# Reshaping an antibody interface against a DUF6894 protein

The starting design was an antibody Fv that had no well-defined modelled position on its target, a DUF6894 domain-containing protein from Alphaproteobacteria.

Target sequence: MARFFIDLHDGANFVRDGVGFDLADEADVRAKLVRIMAKIAQGLMPGPDRQDYLAVVRNDRREVILRAHLSLDIERVETP

Starting design: VH: EVTLKESGPALVKPTQTLTLTCTFSGFSMSDPNEVVGWIRQPPGKALEWLANIQDDDQKFYNPSLKNRLTISKDTSKNQVVLTMTNMDPVDTATYYCARLRSASLEVWGQGTMVTVSS VL: DIQMTQSPSSLSASVGDRVTITCLASEDINGSLAWYQQKPGKAPKLLIYAASTLQSGVPSRFSGSGSGTDYTLTISSLQPEDFATYYCQQYDLTTFTFGGGTKVEIK

This is the structural model for those sequences.
């Protein structure tokens, strides 16, 4: 097990993970990131046409090892 | 060795504000990735999380109690303070502070009993 | 907010029995679950974190398992010192929720 910290950015808000997660390896970290992003997607509400979320993974040496980005971009398609 | 100890009044009247202090040793809130939290337990009932504060001063509150809680820290004194407004007899409980590690409550204080009555 | 439903609320068992306690989360908590033991008049003690990882110094008769919404604490051979109340706790982001507790009484 190693400790990883997963910080979240949602454009206007930043949530720094001070507690961390004990995970076995990078594959487990990737699985955790996918589930976090899936929960964010399930909770999306109507709002701006562009919504961005960034997860940043730090190890216990404060090194960034992974980033995950989720975005929604609603584009109006103009017709002639 | 990490230790935490809660201090504050044993008796509070309804509507008054409760202020509790957690004094700890063995770590500092100047250290990265340190988190101290507060939990309460009414007599004979389950544990209830109240609030966390991180080394970078970010704060998290139980949503059902957020309007009544304020958490703060004094890093130089190794203290974390919880304030809870508008106390009611249902808030009678043992209040604990704890150090979080790996998203869990690793080390707990002994707790302090707070009774709310007229 | 994530609700934790813990069962049973109490049980009685004999020394040497296998004891199983269950926690159900109202949504997927992705293994972000801890188990605590609390003896009367004492603060809770961390037993297991990350659903299945034993805290240092915890006897190997304690084990945790589960994923998604369903989690289990098992005591493989109950000992007299295991008389206590057990709590699960989720920590899947920035909020924490405890289960209602399970009181284990030894016959």
């Amino acid at each position: 097990m190693a400790r990883f910290f997963i910080d979240l950015h949602d454009g206007a808000n930043f949530v720094r993970d001070g507690v961390g997660f004990d995970l076995a390896d990078e594959a487990d970290v990737r699985a955790k990131l996918v589930r976090i992003m899936a929960k964010i997607a399930q909770g999306l509400m109507p709002g701006p046409d562009r919504q961005d979320y960034l997860a940043v993974v730090r190890n216990d040496r404060r090194e960034v090892i992974l980033r995950a980005h989720l975005s929604l971009d609603i584009e109006r398609v103009e017709t002639p | 060795e990490v230790t935490l100890k809660e201090s504050g009044p044993a008796l509070v009247k309804p509507t008054q504000t409760l202020t509790l202090t957690c004094t700890f040793s063995g770590f500092s809130m100047s250290d990265p990735n340190e988190v101290v939290g507060w939990i309460r337990q009414p007599p004979g009932k389950a544990l209830e999380w109240l609030a966390n504060i991180q080394d970078d001063d970010q704060k998290f509150y139980n949503p059902s109690l957020k309007n009544r809680l304020t958490i703060s820290k004094d890093t130089s004194k190794n203290q974390v303070v919880l304030t809870m407004t508008n106390m009611d007899p249902v808030d009678t409980a043992t209040y604990y502070c704890a150090r979080l590690r790996s998203a869990s409550l690793e080390v707990w204080g002994q707790g302090t009993m707070v009774t709310v009555s007229s | 907010d994530i609700q934790m439903t813990q069962s049973p609320s109490s049980l009685s068992a004999s020394v040497g029995d296998r004891v199983t306690i269950t926690c159900l989360a109202s949504e997927d908590i992705n293994g972000s679950l801890a188990w605590y033991q609390q003896k009367p008049g004492k603060a809770p003690k961390l037993l297991i974190y990350a659903a299945s990882t034993l805290q240092s110094g915890v006897p190997s008769r304690f084990s945790g398992s589960g994923s998604g919404t369903d989690y289990t604490l098992t005591i493989s051979s109950l000992q007299p010192e295991d008389f206590a109340t057990y709590y699960c706790q989720q920590y899947d982001l920035t909020t924490f929720t405890f289960g209602g507790g399970t009181k284990v009484e030894i016959k």

All structures and binding effects here were computed, so experiments might show something different. HC and LC mark the antibody's heavy and light chains, each numbered sequentially. Each design was built on the best one so far, the template, and compared with it.

## CDR-H3 and CDR-L1

HC R101Y, in CDR-H3, was computed to be unfavorable. It exchanged a flexible, positive side chain for a neutral aromatic one. Neither version had a reliable pose, so contacts could not explain the loss.

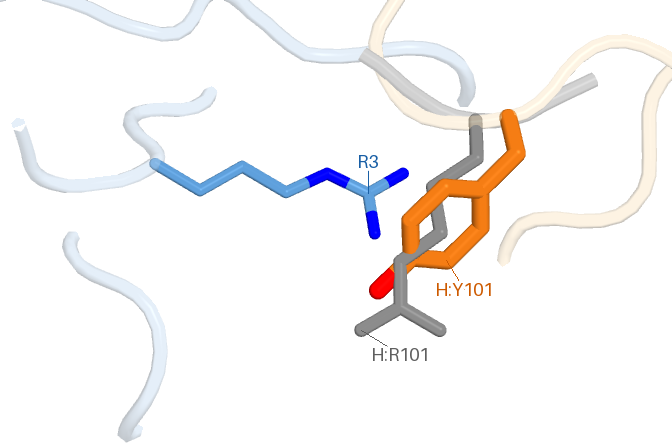
HC R101Y is shown near target R3, with the old side chain in gray, the new one in orange and the target in blue. Here and below, any dashes link polar atoms that lie close in one sampled model; some don't hold up in repeat predictions, and the text doesn't count them.

LC D28W, in CDR-L1, brought a large predicted gain. The Fv now adopted a defined pose, with the tryptophan resting against R35 on a target helix. An indole offers a broad surface for an arginine's aliphatic stem and flat guanidinium group, which may have mattered more here than aspartate's opposite charge. This design became the template.

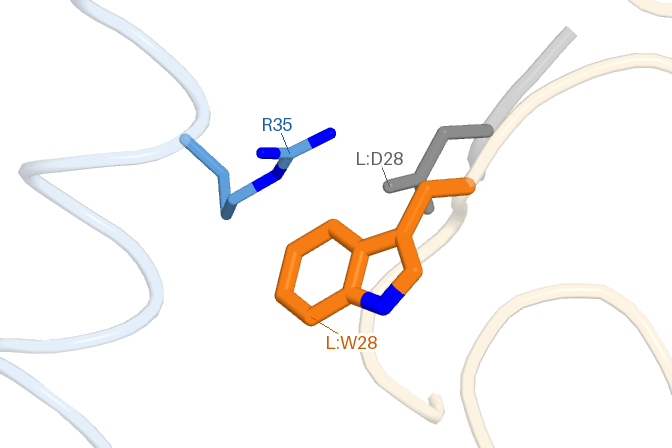
LC D28W is shown beside target R35.

## The loops around target residues 14 to 22

With HC P32R/D56S and LC T53S, the modelled interaction got weaker. HC P32, in CDR-H1, had only grazed target R16 and R62; arginine lay against R62, bringing two positive charges together. In CDR-H2, serine gave up the salt bridge from HC D56 to target R16, and HC Q58 lost its hydrogen bond to that residue's backbone. LC position 53 remained in marginal contact with target M1. Poorer charge matching was a plausible cause, although no substitution was isolated.

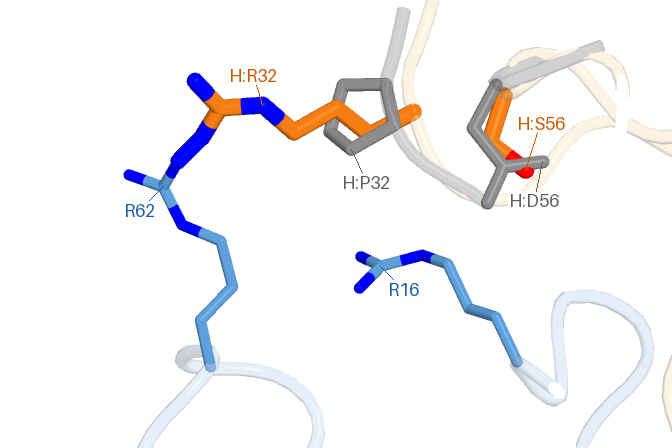
HC P32R/D56S is shown with target R16 and R62.

HC V35L was predicted to destabilize the complex greatly. This CDR-H1 valine had fitted against G18 and V19 in a target loop, and with leucine no dependable pose remained. Glycine lets a partner approach the backbone closely, so there was probably little room for a longer side chain.

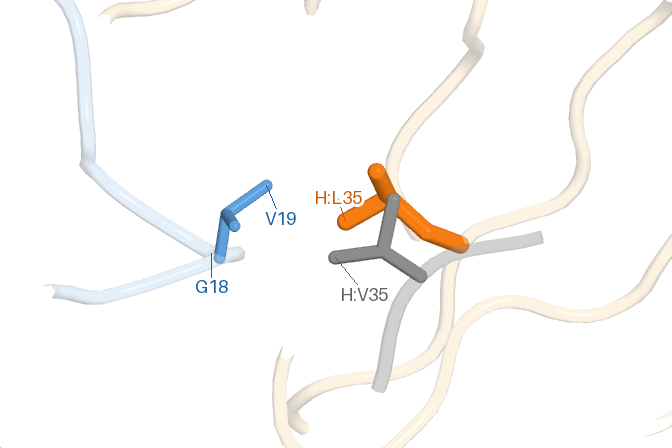
HC V35L is shown next to target G18 and V19.

The predicted effect of HC E34Y/Q54V with LC Y91W was strongly negative. HC E34 had merely brushed target G18, but HC Q54 had hydrogen-bonded to the backbone of target R16 and G18. LC Y91, in CDR-L3, had hydrogen-bonded to target D17 while lying against V19 and F21. The variant had no settled pose. Valine's side chain cannot form hydrogen bonds and tryptophan is bulkier than tyrosine, so either could have contributed.

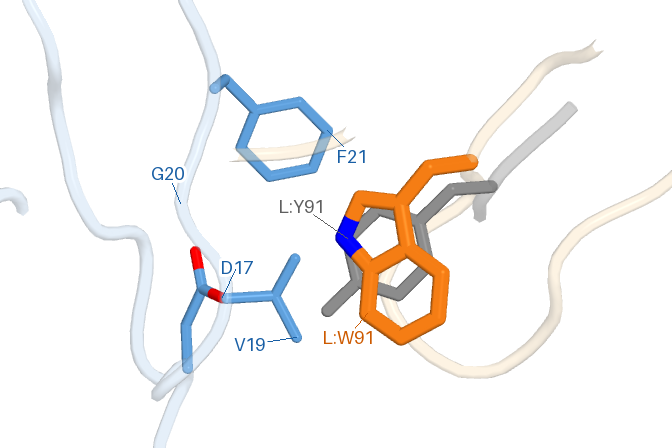
LC Y91W is shown among target D17, V19, G20 and F21.

HC E34Y/Q58W/R101F gave a large predicted loss. In the template, HC Q58 had hydrogen-bonded to the backbone of target F14 and R16 and touched V15, HC R101 had leaned on target R3, and HC E34 had made little contact. With three aromatic replacements the pose became uncertain, perhaps through added bulk and lost hydrogen bonds.

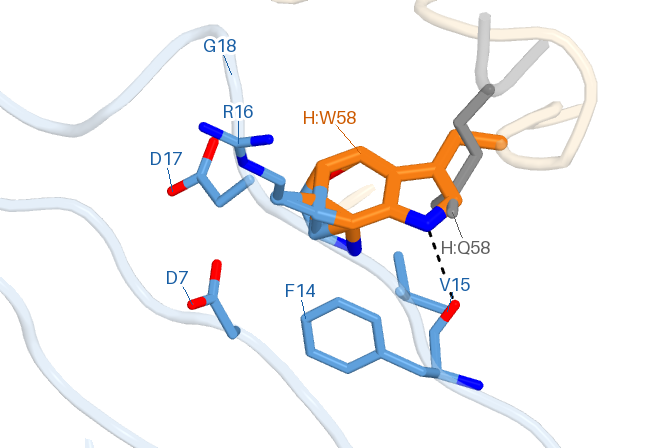
HC Q58W is shown with target F14, V15, R16 and their neighbors.

HC P32W/V35N/F60D was computed to be highly unfavorable, and the Fv could no longer be placed reliably. Besides enlarging the lightly engaged HC P32, it put polar groups at two nonpolar contacts: HC V35 against target G18 and V19, and HC F60 against target V15. Burying polar groups without partners is costly, which may account for part of the loss.

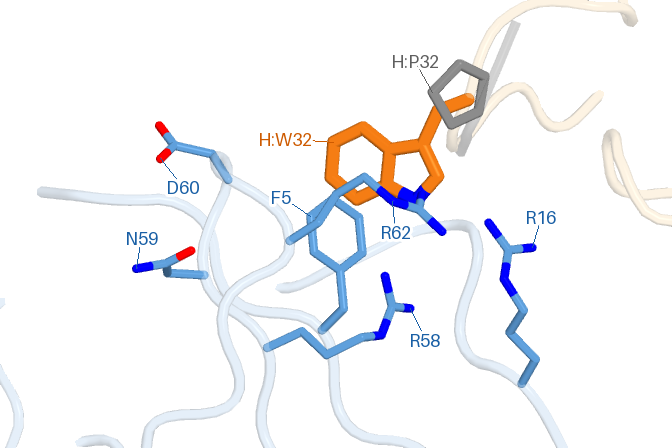
HC P32W is overlaid on the template's pose near target F5, R16, R58 and R62.

HC P32Y alone left the modelled interaction about unchanged. Tyrosine hydrogen-bonded to target R58 and lay against R62. Elsewhere, HC N33 gained contact with target G18, LC L93 met target I6, and HC S102 hydrogen-bonded to target R3. The position could evidently accommodate a ring, but the extra contacts brought no predicted benefit, and the template was kept.

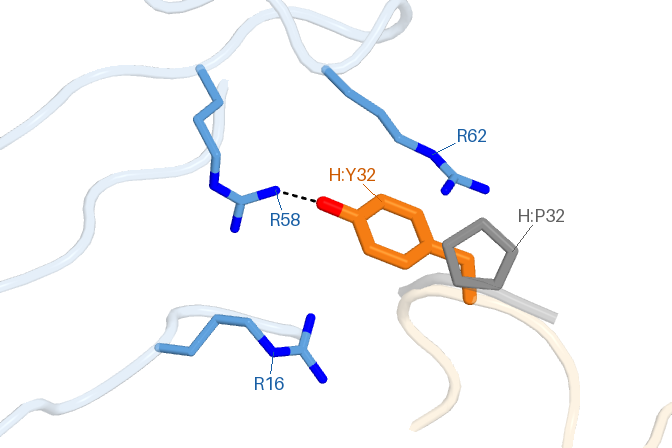
HC P32Y is shown with target R16, R58 and R62.

## CDR-H3 and the light chain around target F21

Combining HC S102G with LC Y91N/D92T made the modelled interaction much weaker. Glycine preserved the backbone hydrogen bond from HC position 102 to target V19 but lost serine's hydrogen bond and packing with target D22. LC N91 scarcely reached target F21, giving up tyrosine's contacts with D17 and V19, and LC T92 lost aspartate's salt bridge to target K39. Each substitution removed something, so their shares of the loss were unclear.

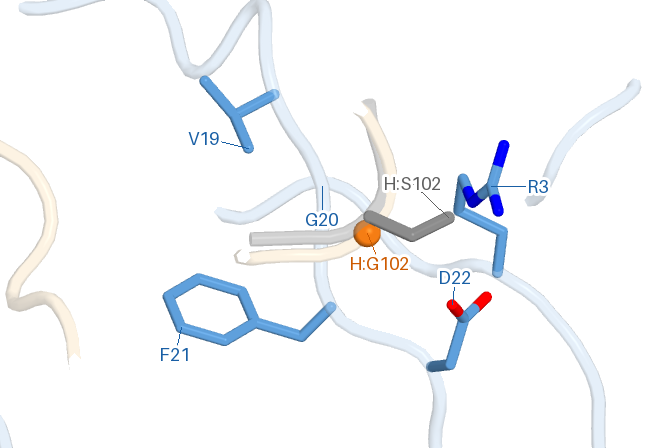
HC S102G is shown with target R3 and V19 through D22.

A large predicted loss followed LC L93D. This CDR-L3 leucine had nestled among target L8, D17, F21 and I36, whereas the aspartate variant lacked a clear pose. A carboxylate probably suited this site poorly on two counts: the surroundings were mostly hydrophobic, and target D17 carried the same charge.

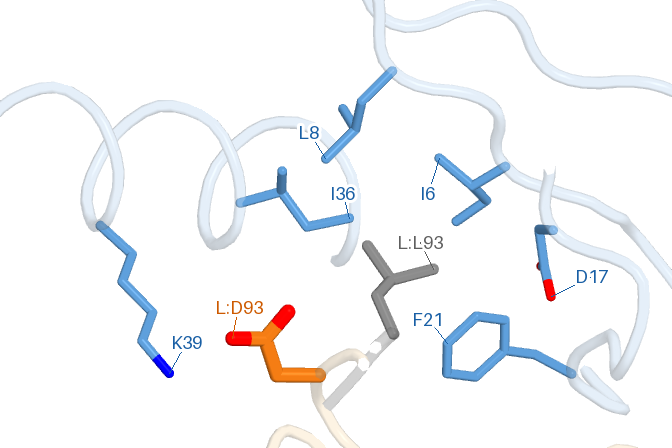
LC L93D is overlaid on the template's pose among target I6, L8, D17, F21, I36 and K39.

HC A103S with LC N30F/S32Q was predicted to destabilize the complex. HC S103 kept the backbone hydrogen bond to target G20 and added a side-chain bond, LC F30 extended the packing from target K32 to R35, and HC N33 gained a hydrogen bond to target R58. However, LC Q32, while still against target F21, lost serine's hydrogen bond to target K32, and the salt bridge between LC D92 and target K39 disappeared. These losses may have outweighed the additions.

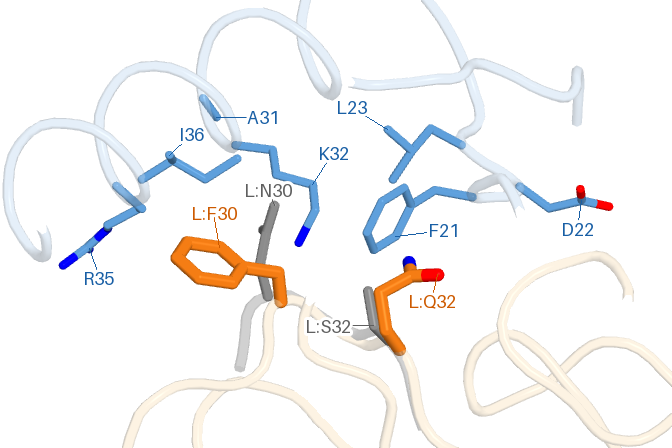
LC N30F/S32Q is shown with target F21, K32, R35 and nearby residues.

## The target's basic residues and glycine-rich loop

HC N33Y/R101Y/S104M had a strongly negative predicted effect and left the pose unresolved. HC N33 had touched target F5 and hydrogen-bonded to R16, HC R101 had rested on target R3, and HC S104 had made no consistent contact. Crowding around the small asparagine's site was one possible cause, though HC R101Y had also been unfavorable alone in the starting design.

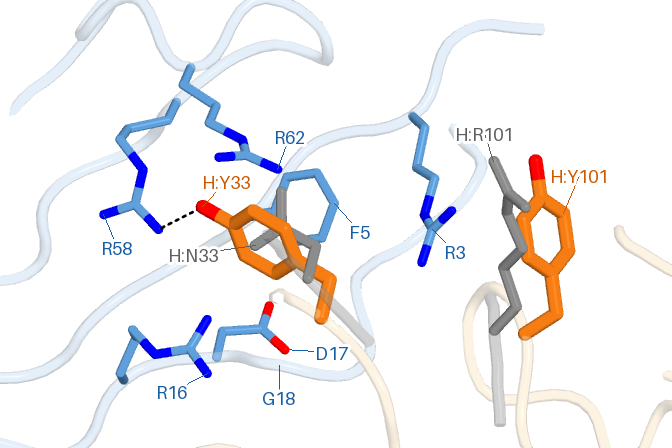
HC N33Y/R101Y is shown with target R3, F5, R16 and surrounding residues.

HC Q54H was computed to be very unfavorable. Glutamine's amide had bonded to the backbone of target R16 and G18, and the histidine variant found no convincing pose. Histidine can also donate and accept hydrogen bonds, but its rigid ring probably could not reproduce the same reach and geometry.

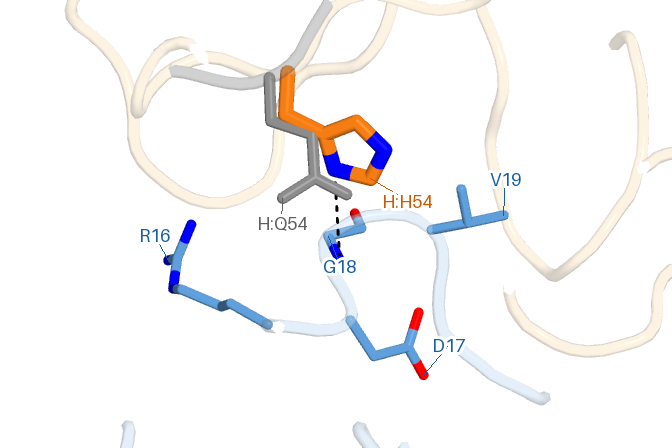
HC Q54H is shown beside target R16 through V19.

With HC P32E and LC E27D/F96V, the modelled interaction got stronger. Where proline had hardly made contact, HC E32 formed salt bridges with target R16 and R62 and packed against the latter. LC D27 shifted its position's salt bridge from target K39 to R35 while still touching K39. LC V96 lost phenylalanine's contact with target V19, and LC D92 lost its bridge to target K39. An acid between two arginines was an appealing explanation, consistent with the other residues tried at HC position 32, but it was never tested alone. All three substitutions were carried into the new template.

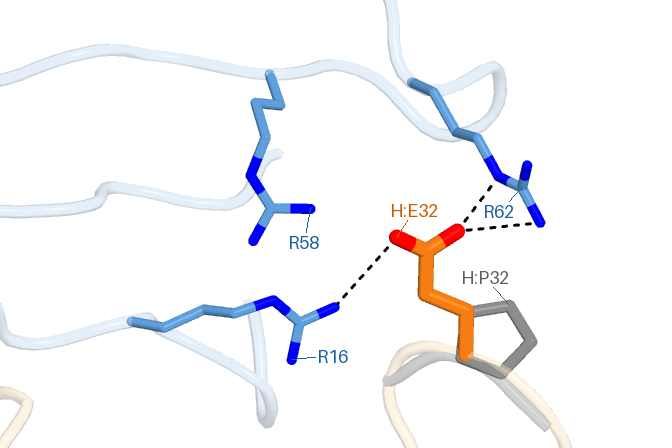
HC P32E is shown with target R16, R58 and R62.

The reversion LC D27E was computed to be roughly neutral. Glutamate traded the salt bridge with target R35 for one with K39, and LC D92 regained its own bridge to that lysine. Either acid seemed to serve, suggesting that the preceding gain came from one or both of the other substitutions. The template kept LC D27.

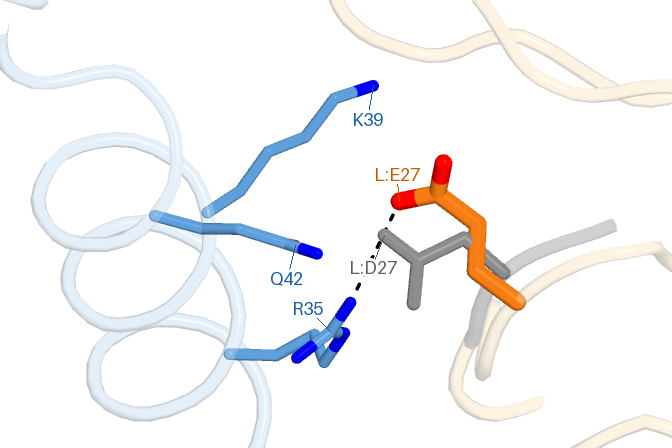
LC D27E is shown with target R35, K39 and Q42.

HC N33W/S102R with LC Y91F produced a large predicted loss, with no trustworthy pose. The original side chains had all made hydrogen bonds: HC N33 to target R16, HC S102 to target D22 and LC Y91 to target D17. Enlarging the first two or removing the hydroxyl of the third could each have disturbed the fit.

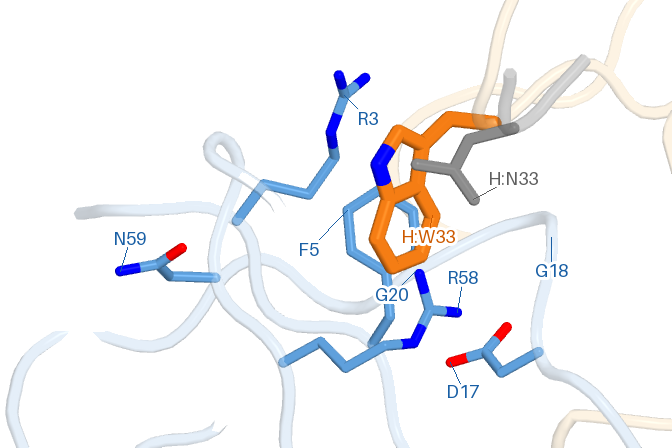
HC N33W is overlaid on the template's pose near target R3, F5, G18 and R58.

HC R101W was predicted to destabilize the complex severely. Arginine had packed against target R3 despite their like charges, yet removing that apparent repulsion left the Fv without a definite pose. Every design with an aromatic residue here had lost ground, perhaps because the site needed a slender, flexible side chain; the contacts alone did not settle the reason.

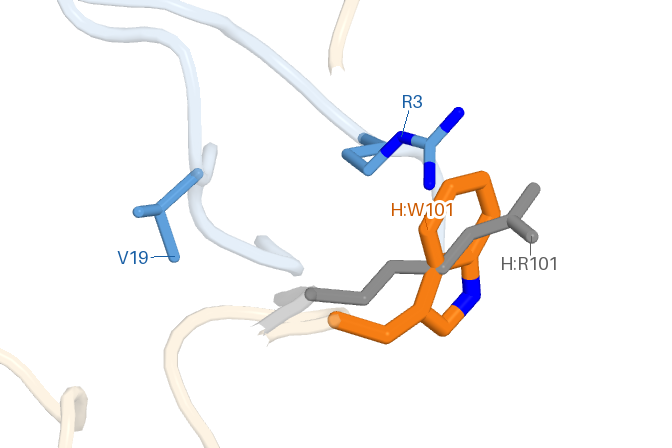
HC R101W is shown with target R3 and V19.

HC V35M made the modelled interaction far weaker. Methionine retained contact with target V19 but not G18. HC Q54 gained packing against target R16 and G18, and HC S102 a hydrogen bond to target R3. Meanwhile HC E32 lost its salt bridge to target R16, HC R101 its packing on target R3, and LC N30 its hydrogen bond to the backbone of target D28. Changes across both chains suggested that the longer side chain had shifted the Fv, in keeping with the tight fit inferred from leucine.

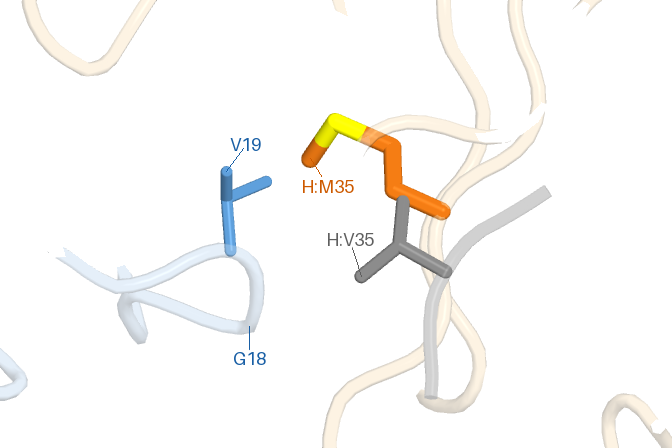
HC V35M is shown beside target G18 and V19.

## The interface as a whole

The best design carried HC P32E and LC E27D/D28W/F96V. It was computed to be far more favorable than the start, with moderate confidence in its modelled interface.

Final design: VH: EVTLKESGPALVKPTQTLTLTCTFSGFSMSDENEVVGWIRQPPGKALEWLANIQDDDQKFYNPSLKNRLTISKDTSKNQVVLTMTNMDPVDTATYYCARLRSASLEVWGQGTMVTVSS VL: DIQMTQSPSSLSASVGDRVTITCLASDWINGSLAWYQQKPGKAPKLLIYAASTLQSGVPSRFSGSGSGTDYTLTISSLQPEDFATYYCQQYDLTTVTFGGGTKVEIK

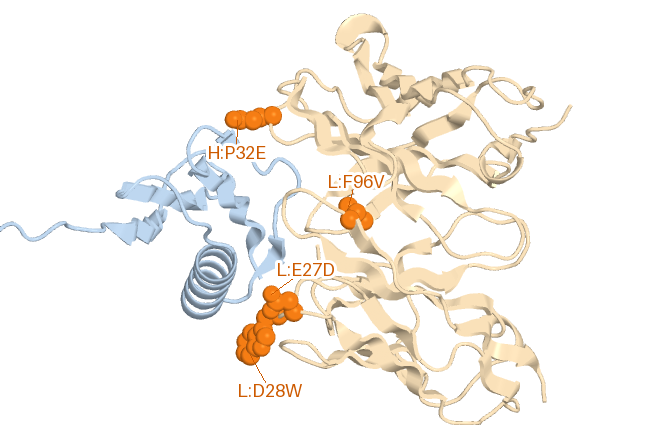
The whole complex is shown with the target in pale blue, the Fv in pale orange and the side chains that differ from the start as orange spheres.

The predictions favored a close fit along target residues 14 to 22. HC Q54 and Q58 offered amides to the target backbone, while the small HC S102 and A103 paired backbone to backbone with target V19 and G20. HC V35, F60 and L100 and LC Y91 and L93 supplied nonpolar surfaces for target V15, V19 and F21, with the tyrosine also bonding to target D17.

Around that core, the predictions favored tryptophan at LC position 28 against target R35, the only gain traced to a single substitution. They also appeared to favor acids facing the target's basic residues: HC E32, D55 and D56 around target R16 and R62, and either acid at LC position 27 beside the target helix.

They disfavored longer side chains at HC position 35, histidine at HC position 54, aromatics at HC position 101 and aspartate in the hydrophobic site of LC L93. Less certainly, since the evidence came from combined substitutions, they also disfavored bulky replacements for HC N33, replacing LC Y91, and a positive charge beside target R62.